# Shaping a nanobody against a Jannaschia TetR regulator

The target is a TetR family transcriptional regulator from Jannaschia.

Target sequence: MTGLSKETLLPRLAAHLLDQGLAGASLRPMARAAGTSDRMLIYHFGTKEELIVETLGVVAADLSARLDTALPPGPANDMATLAGQVLMVIRAPAAAGHFRIWLEVLSDPERQALAGAILDGFHGWVAAHLPQGLPDPEGSAAALLTFVEGAVILEAAGRGAVTDRAIGALFGSKD

Starting nanobody, numbered sequentially along its chain: EVQLVESGGGLVQAGGSLRLSCVASGITLSDSLTAWYRQPPGNERDWVATIGRGEPRYADSVKGRFTVSRDNAKNTLYLQMNSLEPEDTATYYCWDKKKFIWGQGTLVTVSS

Predicted complex (target, then binder):
Amino acid sequence: MTGLSKETLLPRLAAHLLDQGLAGASLRPMARAAGTSDRMLIYHFGTKEELIVETLGVVAADLSARLDTALPPGPANDMATLAGQVLMVIRAPAAAGHFRIWLEVLSDPERQALAGAILDGFHGWVAAHLPQGLPDPEGSAAALLTFVEGAVILEAAGRGAVTDRAIGALFGSKD
Amino acid sequence: EVQLVESGGGLVQAGGSLRLSCVASGITLSDSLTAWYRQPPGNERDWVATIGRGEPRYADSVKGRFTVSRDNAKNTLYLQMNSLEPEDTATYYCWDKKKFIWGQGTLVTVSS
Repeated sequence: MTGLSKETLLPRLAAHLLDQGLAGASLRPMARAAGTSDRMLIYHFGTKEELIVETLGVVAADLSARLDTALPPGPANDMATLAGQVLMVIRAPAAAGHFRIWLEVLSDPERQALAGAILDGFHGWVAAHLPQGLPDPEGSAAALLTFVEGAVILEAAGRGAVTDRAIGALFGSKD
Repeated sequence: EVQLVESGGGLVQAGGSLRLSCVASGITLSDSLTAWYRQPPGNERDWVATIGRGEPRYADSVKGRFTVSRDNAKNTLYLQMNSLEPEDTATYYCWDKKKFIWGQGTLVTVSS
């Protein structure tokens, strides 16, 4: 076997971007990190942009898997518990690269469609994990998504204490 | 390579039923968390139902009327939609979390 498959390449490419951010999203460094050539990357992915988009999809899927590992399956007991559990993932050192890349994606207006598609996936994740019996499940999902995005920004700014105070105010604490 | 193809959409009267299919290639659905979403005309894409290893989950607006299921031999995800209402009119998409990929969509129109 003279070439590597997409399935083998993508985890290596994702690890490279998690380490280097979008500054590392060029063919030569990505090919080196994946153990292949520029030509083989173009063969598998078509263009540099398609390569980057597919690699960012793997980064997003990895974050989603970390959320699944960190939370019990099924609906959370209450919104404050769910928010706290997601916040623990946001603060995990192992997820720091994921959220750094996310902020880079959000800052690029040419990646708005990609950002929207990623958020649509996480919206469904939130909806599937909401506590049962909420008076306004759609509003609660929107509130949690808004909280999560704000938390990512506040953590990046070293202002995590603001986020801690917000959980009780927004979702009510479990005494 | 990895592809999700939805089918089964169409025009149906309120109170009627439809069954949507999503055929996967390049991934194995039994190893994945997959979901149905819908996008009403002029609106954002909304989550409908999720199936994985545990019990399926449903949006409150469809619970009791819609059933998600999977046929591993055919690598196909299904959405059985009963008691359809005009508010169910949307383009329906399947989604694979493992590869973070969307299907192309199938249009469902529910008339009064």

Every structure and outcome here comes from computational prediction, and nothing has been measured in a laboratory.

## The CDR2 and CDR3 loops

What happens when the nanobody takes T50K in CDR2 together with F100L in CDR3? The pair is predicted to impair binding severely. In the starting design, F100 rests against the target's helical residues G57, A60, A61, I118 and F122, while T50 only grazes target A128. The variant cannot be placed reliably on the target. A smaller hydrophobic group, a new charge or both could be responsible, and the starting design remains the incumbent.

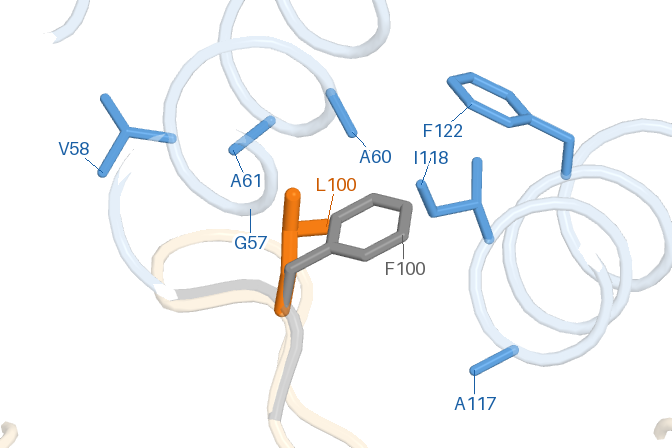
F100L is overlaid on the earlier pose near target A60, A61, I118 and F122, with the old side chain gray, the new one orange and target residues blue. Only one of the repeated predictions is pictured each time, with dashes for its possible hydrogen bonds; the text goes by what most predictions agree on, which may be fewer bonds.

Does removing a CDR2 charge with E55N matter? The prediction is essentially unchanged, and E55 stays. Neither side chain makes a lasting contact with the target, though the nanobody's W47 loses touch with target A128.

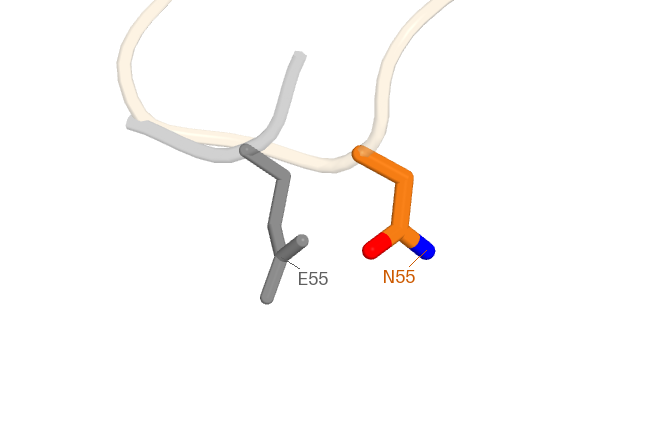
E55N is shown with no target residue close enough to draw.

What about removing a CDR3 charge with K97Q? This variant comes out far ahead in the prediction and becomes the incumbent. Lysine lies against target S64 and forms a salt bridge with D68. Glutamine hydrogen bonds to both and also meets target W125, while the nanobody's L33 gains contact with target W125 and A128. A shorter side chain that both donates and accepts hydrogen bonds seems to suit this spot better than a complementary charge.

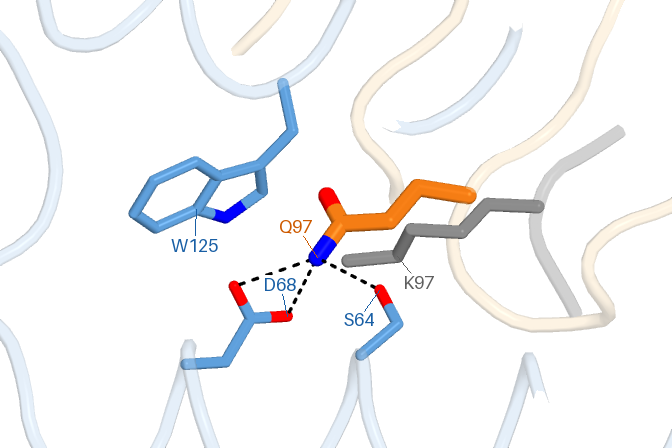
K97Q is shown beside target S64, D68 and W125.

## Around the central target helix

How does the design fare with L33Q in CDR1 and F100G in CDR3? It falls far behind in the prediction and is discarded, with no dependable bound arrangement. Glycine removes the ring that covers target A60, A61, I118, G121 and F122, and glutamine puts a polar group where leucine meets target W125 and A128. Both plausibly cost hydrophobic contact, but this trial cannot separate them.

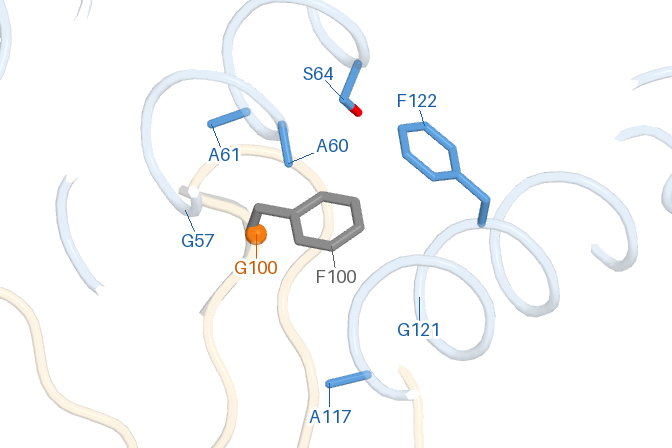
F100G is overlaid on the earlier pose near target A60, A61, G121 and F122.

Can leucine stand in for the CDR3 tryptophan, as W95L? The mutation is predicted to impair binding greatly, so W95 stays. Its ring lies on target G121, and the leucine variant has no convincing placement. Glycine leaves a helix's backbone exposed, and a flat ring probably covers that surface better than a branched side chain.

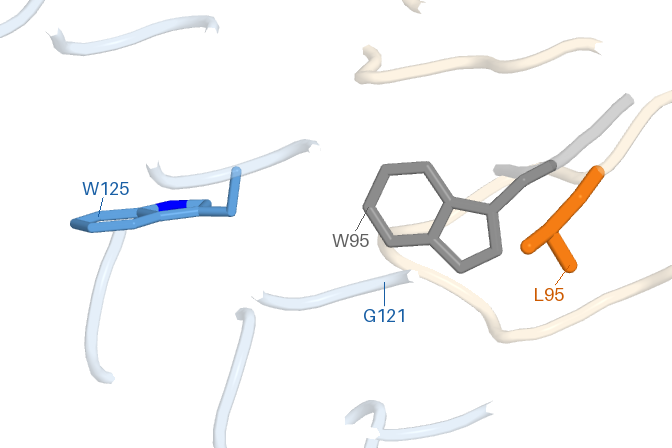
W95L is shown with target G121 and W125.

What if G52K in CDR2 accompanies the reversal Q97K? The combination comes out far behind in the prediction and is dropped. K52 gains a hydrogen bond to target H129, where glycine has no stable contact. K97 recovers its salt bridge with target D68 but gives up glutamine's contacts with S64 and W125. The earlier single mutation at 97 makes the reversal the likely cause, leaving K52's own effect unknown.

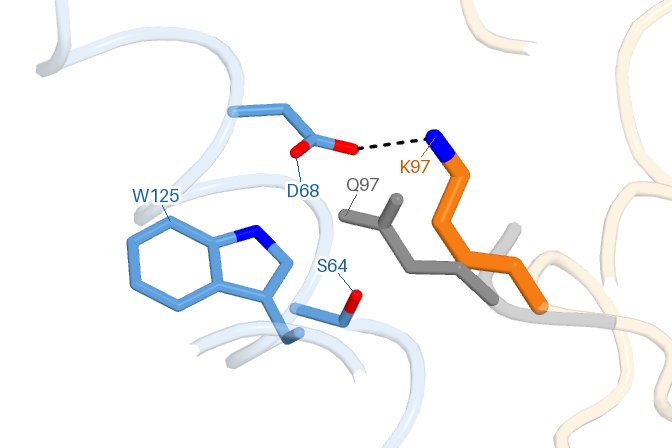
Q97K is shown with target S64, D68 and W125.

## The edges of the interface

Does stiffening the end of CDR2 with A59P make a difference? The variant draws level in the prediction, and the incumbent stands. Alanine only brushes target E138 and proline has no regular partner, so little seems to depend on this side chain.

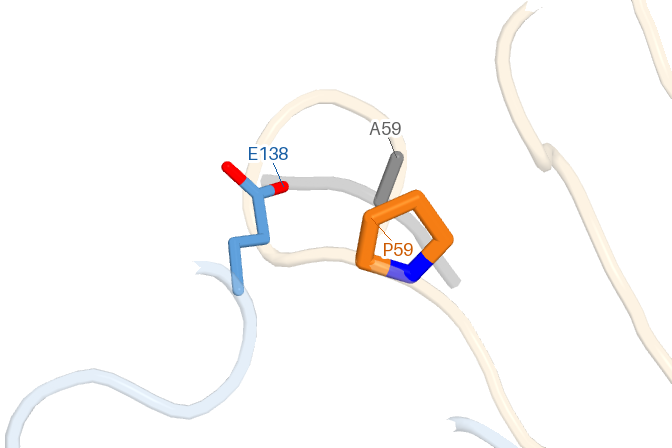
A59P is shown near target E138.

How does an aromatic ring do nearby, through R57Y? It is predicted to impair binding sharply and is not kept. Arginine hydrogen bonds to the backbone of target A127 and L130, where a helix gives way to a loop. Tyrosine merely leans on target A127 and A128. Exposed carbonyls at a helix end suit arginine's hydrogen bond donors, which may explain the loss.

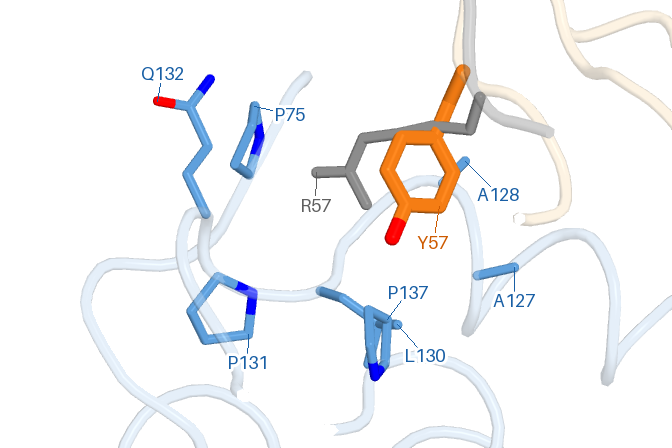
R57Y is shown among target residues including A127, A128 and L130.

Is there any effect from trading one positive residue for another with K98R in CDR3? Predicted binding hardly moves, and K98 remains. Both side chains just skim target A61, and the contacts that shift elsewhere appear to balance out.

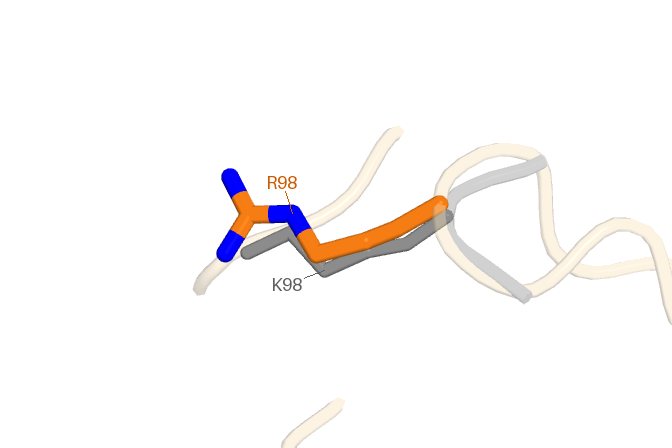
K98R is shown with no target residue near enough to include.

## The CDR3 rings

What does the smaller ring of W95F do? It is predicted to improve binding, and this variant becomes the incumbent. Phenylalanine covers target G121 as tryptophan does, consistent with a preference for flat side chains. Elsewhere, the nanobody's W47 gains contact with target G124, while Q97 loses its hydrogen bond to target D68. These shifts do not clearly explain the gain.

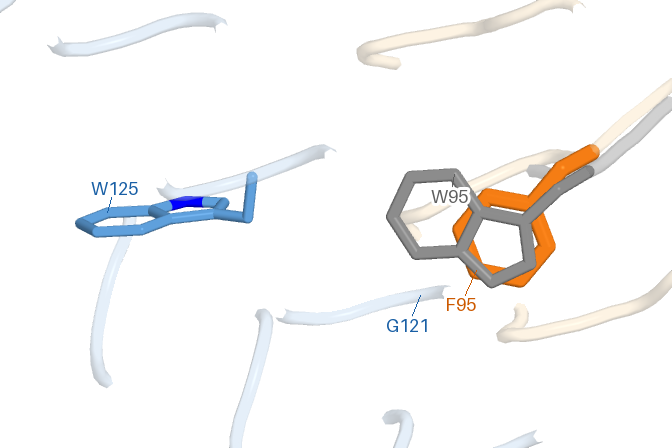
W95F is shown beside target G121 and W125.

Can position 100 carry a charge, as in F100E? The variant lands far behind in the prediction and is set aside. No trustworthy complex emerges. Glutamate probably pays heavily to shed water against the nonpolar patch around target I118 and F122 that phenylalanine occupies.

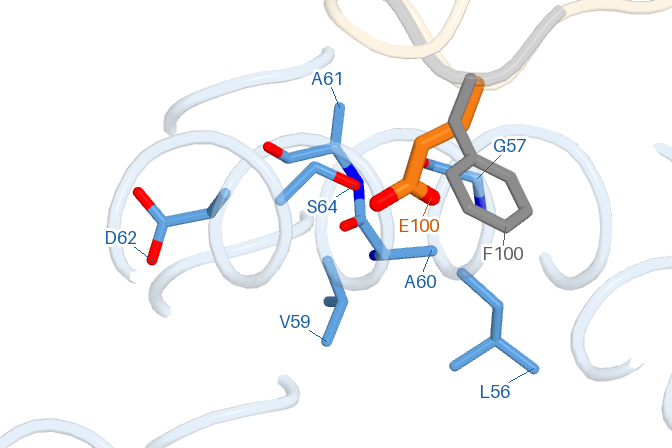
F100E is overlaid on the earlier pose near target G57, A60, A61 and D62.

Would the hydrophobic replacement F100V serve? It is predicted to impair binding heavily, so F100 is retained. Valine still touches target A60 and A61 but no longer reaches I118, G121 or F122. The patch apparently needs enough bulk to span both helices, as well as nonpolar character.

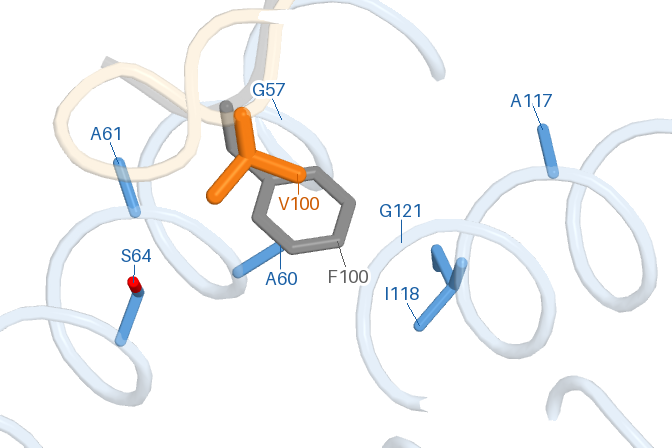
F100V is shown with target residues including A60, A61, I118 and G121.

What comes of adding a hydroxyl with F95Y? The variant comes out behind in the prediction, and F95 stays. Tyrosine still sits on target G121, but the nanobody's F100 loses target G121 and F122, and Q97 moves its hydrogen bond from target S64 to D68. The hydroxyl may nudge CDR3 out of its preferred seating.

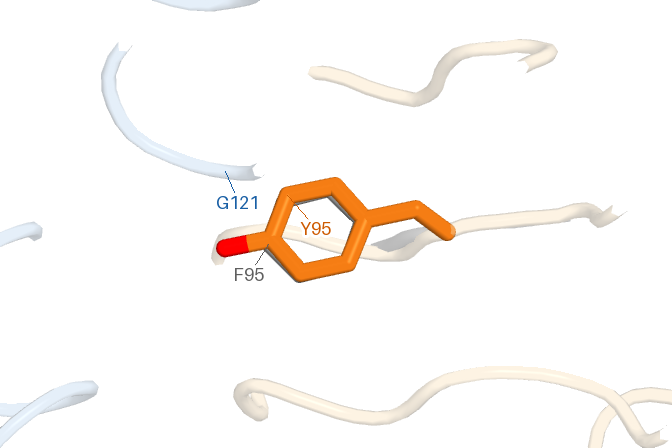
F95Y is shown against target G121.

## CDR2 and the helix end

How does the nanobody respond to R53L in CDR2? The mutation is predicted to impair binding by a wide margin and is rejected. Arginine forms a salt bridge with target D68 and a hydrogen bond to H129, whereas leucine only rests against H129. Losing those polar links is the likely cost, although a salt bridge between the nanobody's E1 and target K6 also disappears.

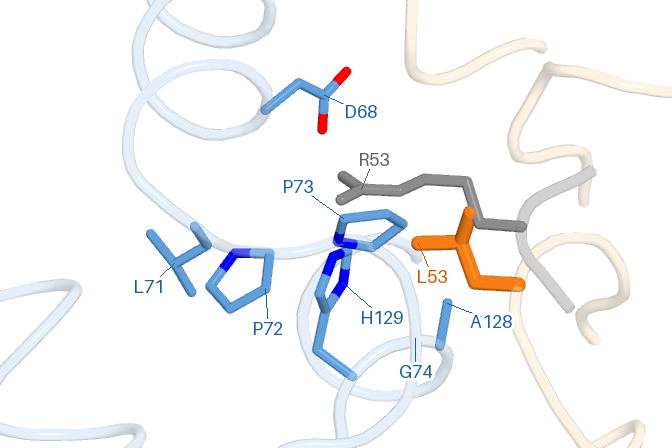
R53L is shown with target residues including D68, A128 and H129.

What about T50Q in CDR2 combined with K99I in CDR3? The pair finishes far behind in the prediction, and neither is carried forward. Position 50 touches target A128 before and after, and position 99 stays marginal near target A61. The nanobody's E1 again loses its salt bridge to target K6, but the local contacts offer little explanation, and neither mutation can be singled out.

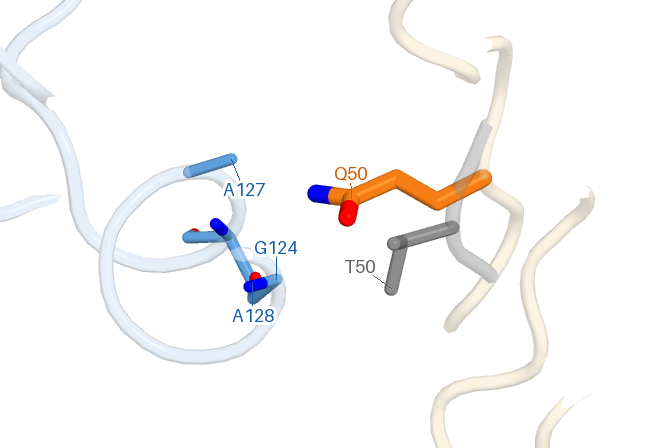
T50Q is shown near target G124, A127 and A128.

What happens when G52R arrives with the reversal F95W? Together they are predicted to improve binding, giving a new incumbent. R52 lies against target H129 and hydrogen bonds to it, a partner glycine lacks, while W95 still covers target G121. Hydrogen bonds also appear from the nanobody's E55 to target Q132 and from Q97 to target D68. This design differs from the earlier K97Q incumbent only by G52R, so the arginine probably supplies the gain.

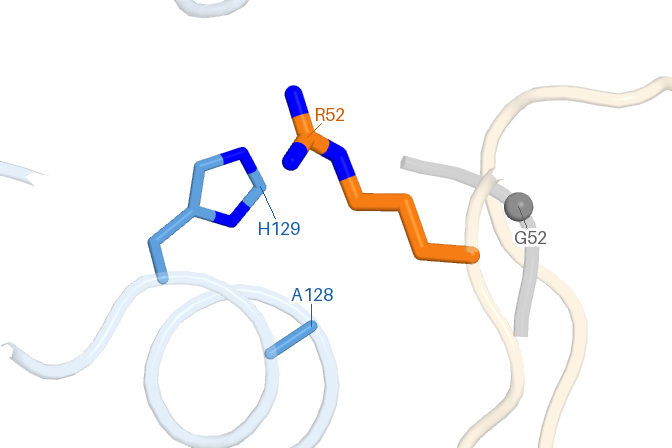
G52R is shown beside target A128 and H129.

Can a short polar side chain do the same job, through R52S? The variant comes out far behind in the prediction, and R52 stays. Serine holds no contact with the target, and the nanobody also loses the links from E55 to target Q132 and from R57 to target A128. Arginine's reach to target H129 seems to steady the surrounding loop.

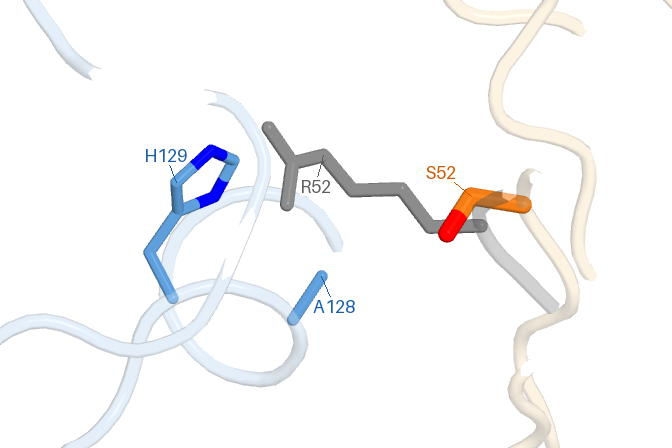
R52S is shown with target A128 and H129.

## The whole interface

The best design overall carries G52R and K97Q. It comes out far ahead of the starting nanobody in the prediction, and its interface is modelled with confidence.

Final sequence: EVQLVESGGGLVQAGGSLRLSCVASGITLSDSLTAWYRQPPGNERDWVATIRRGEPRYADSVKGRFTVSRDNAKNTLYLQMNSLEPEDTATYYCWDQKKFIWGQGTLVTVSS

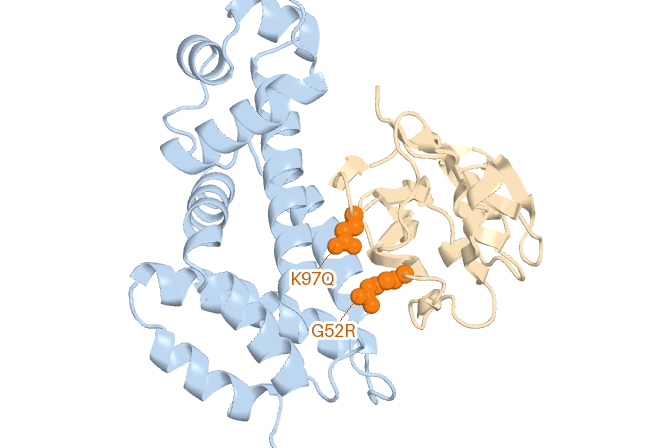
The final complex is shown with the target pale blue, the nanobody pale orange and the side chains from G52R and K97Q as orange spheres.

The predictions favor a binder with aromatic rings at its center: F100 across the target's A60, A61, I118 and F122 patch, and tryptophan or phenylalanine at 95 over target G121. Beside them, they prefer glutamine to lysine at 97, facing target S64 and D68. The framework's Y37, R45, W47 and W102 line the target helix around D120, though no trial tests them.

In CDR2, the predictions favor long hydrogen bond donors: R52 for target H129 and R57 for the backbone of target A127 and L130. R53 is also preferred to leucine, although it is not among the final model's main contacts. The choices to avoid are small or acidic residues at 100, leucine or, less severely, tyrosine at 95, and replacements that strip these arginines of their polar contacts.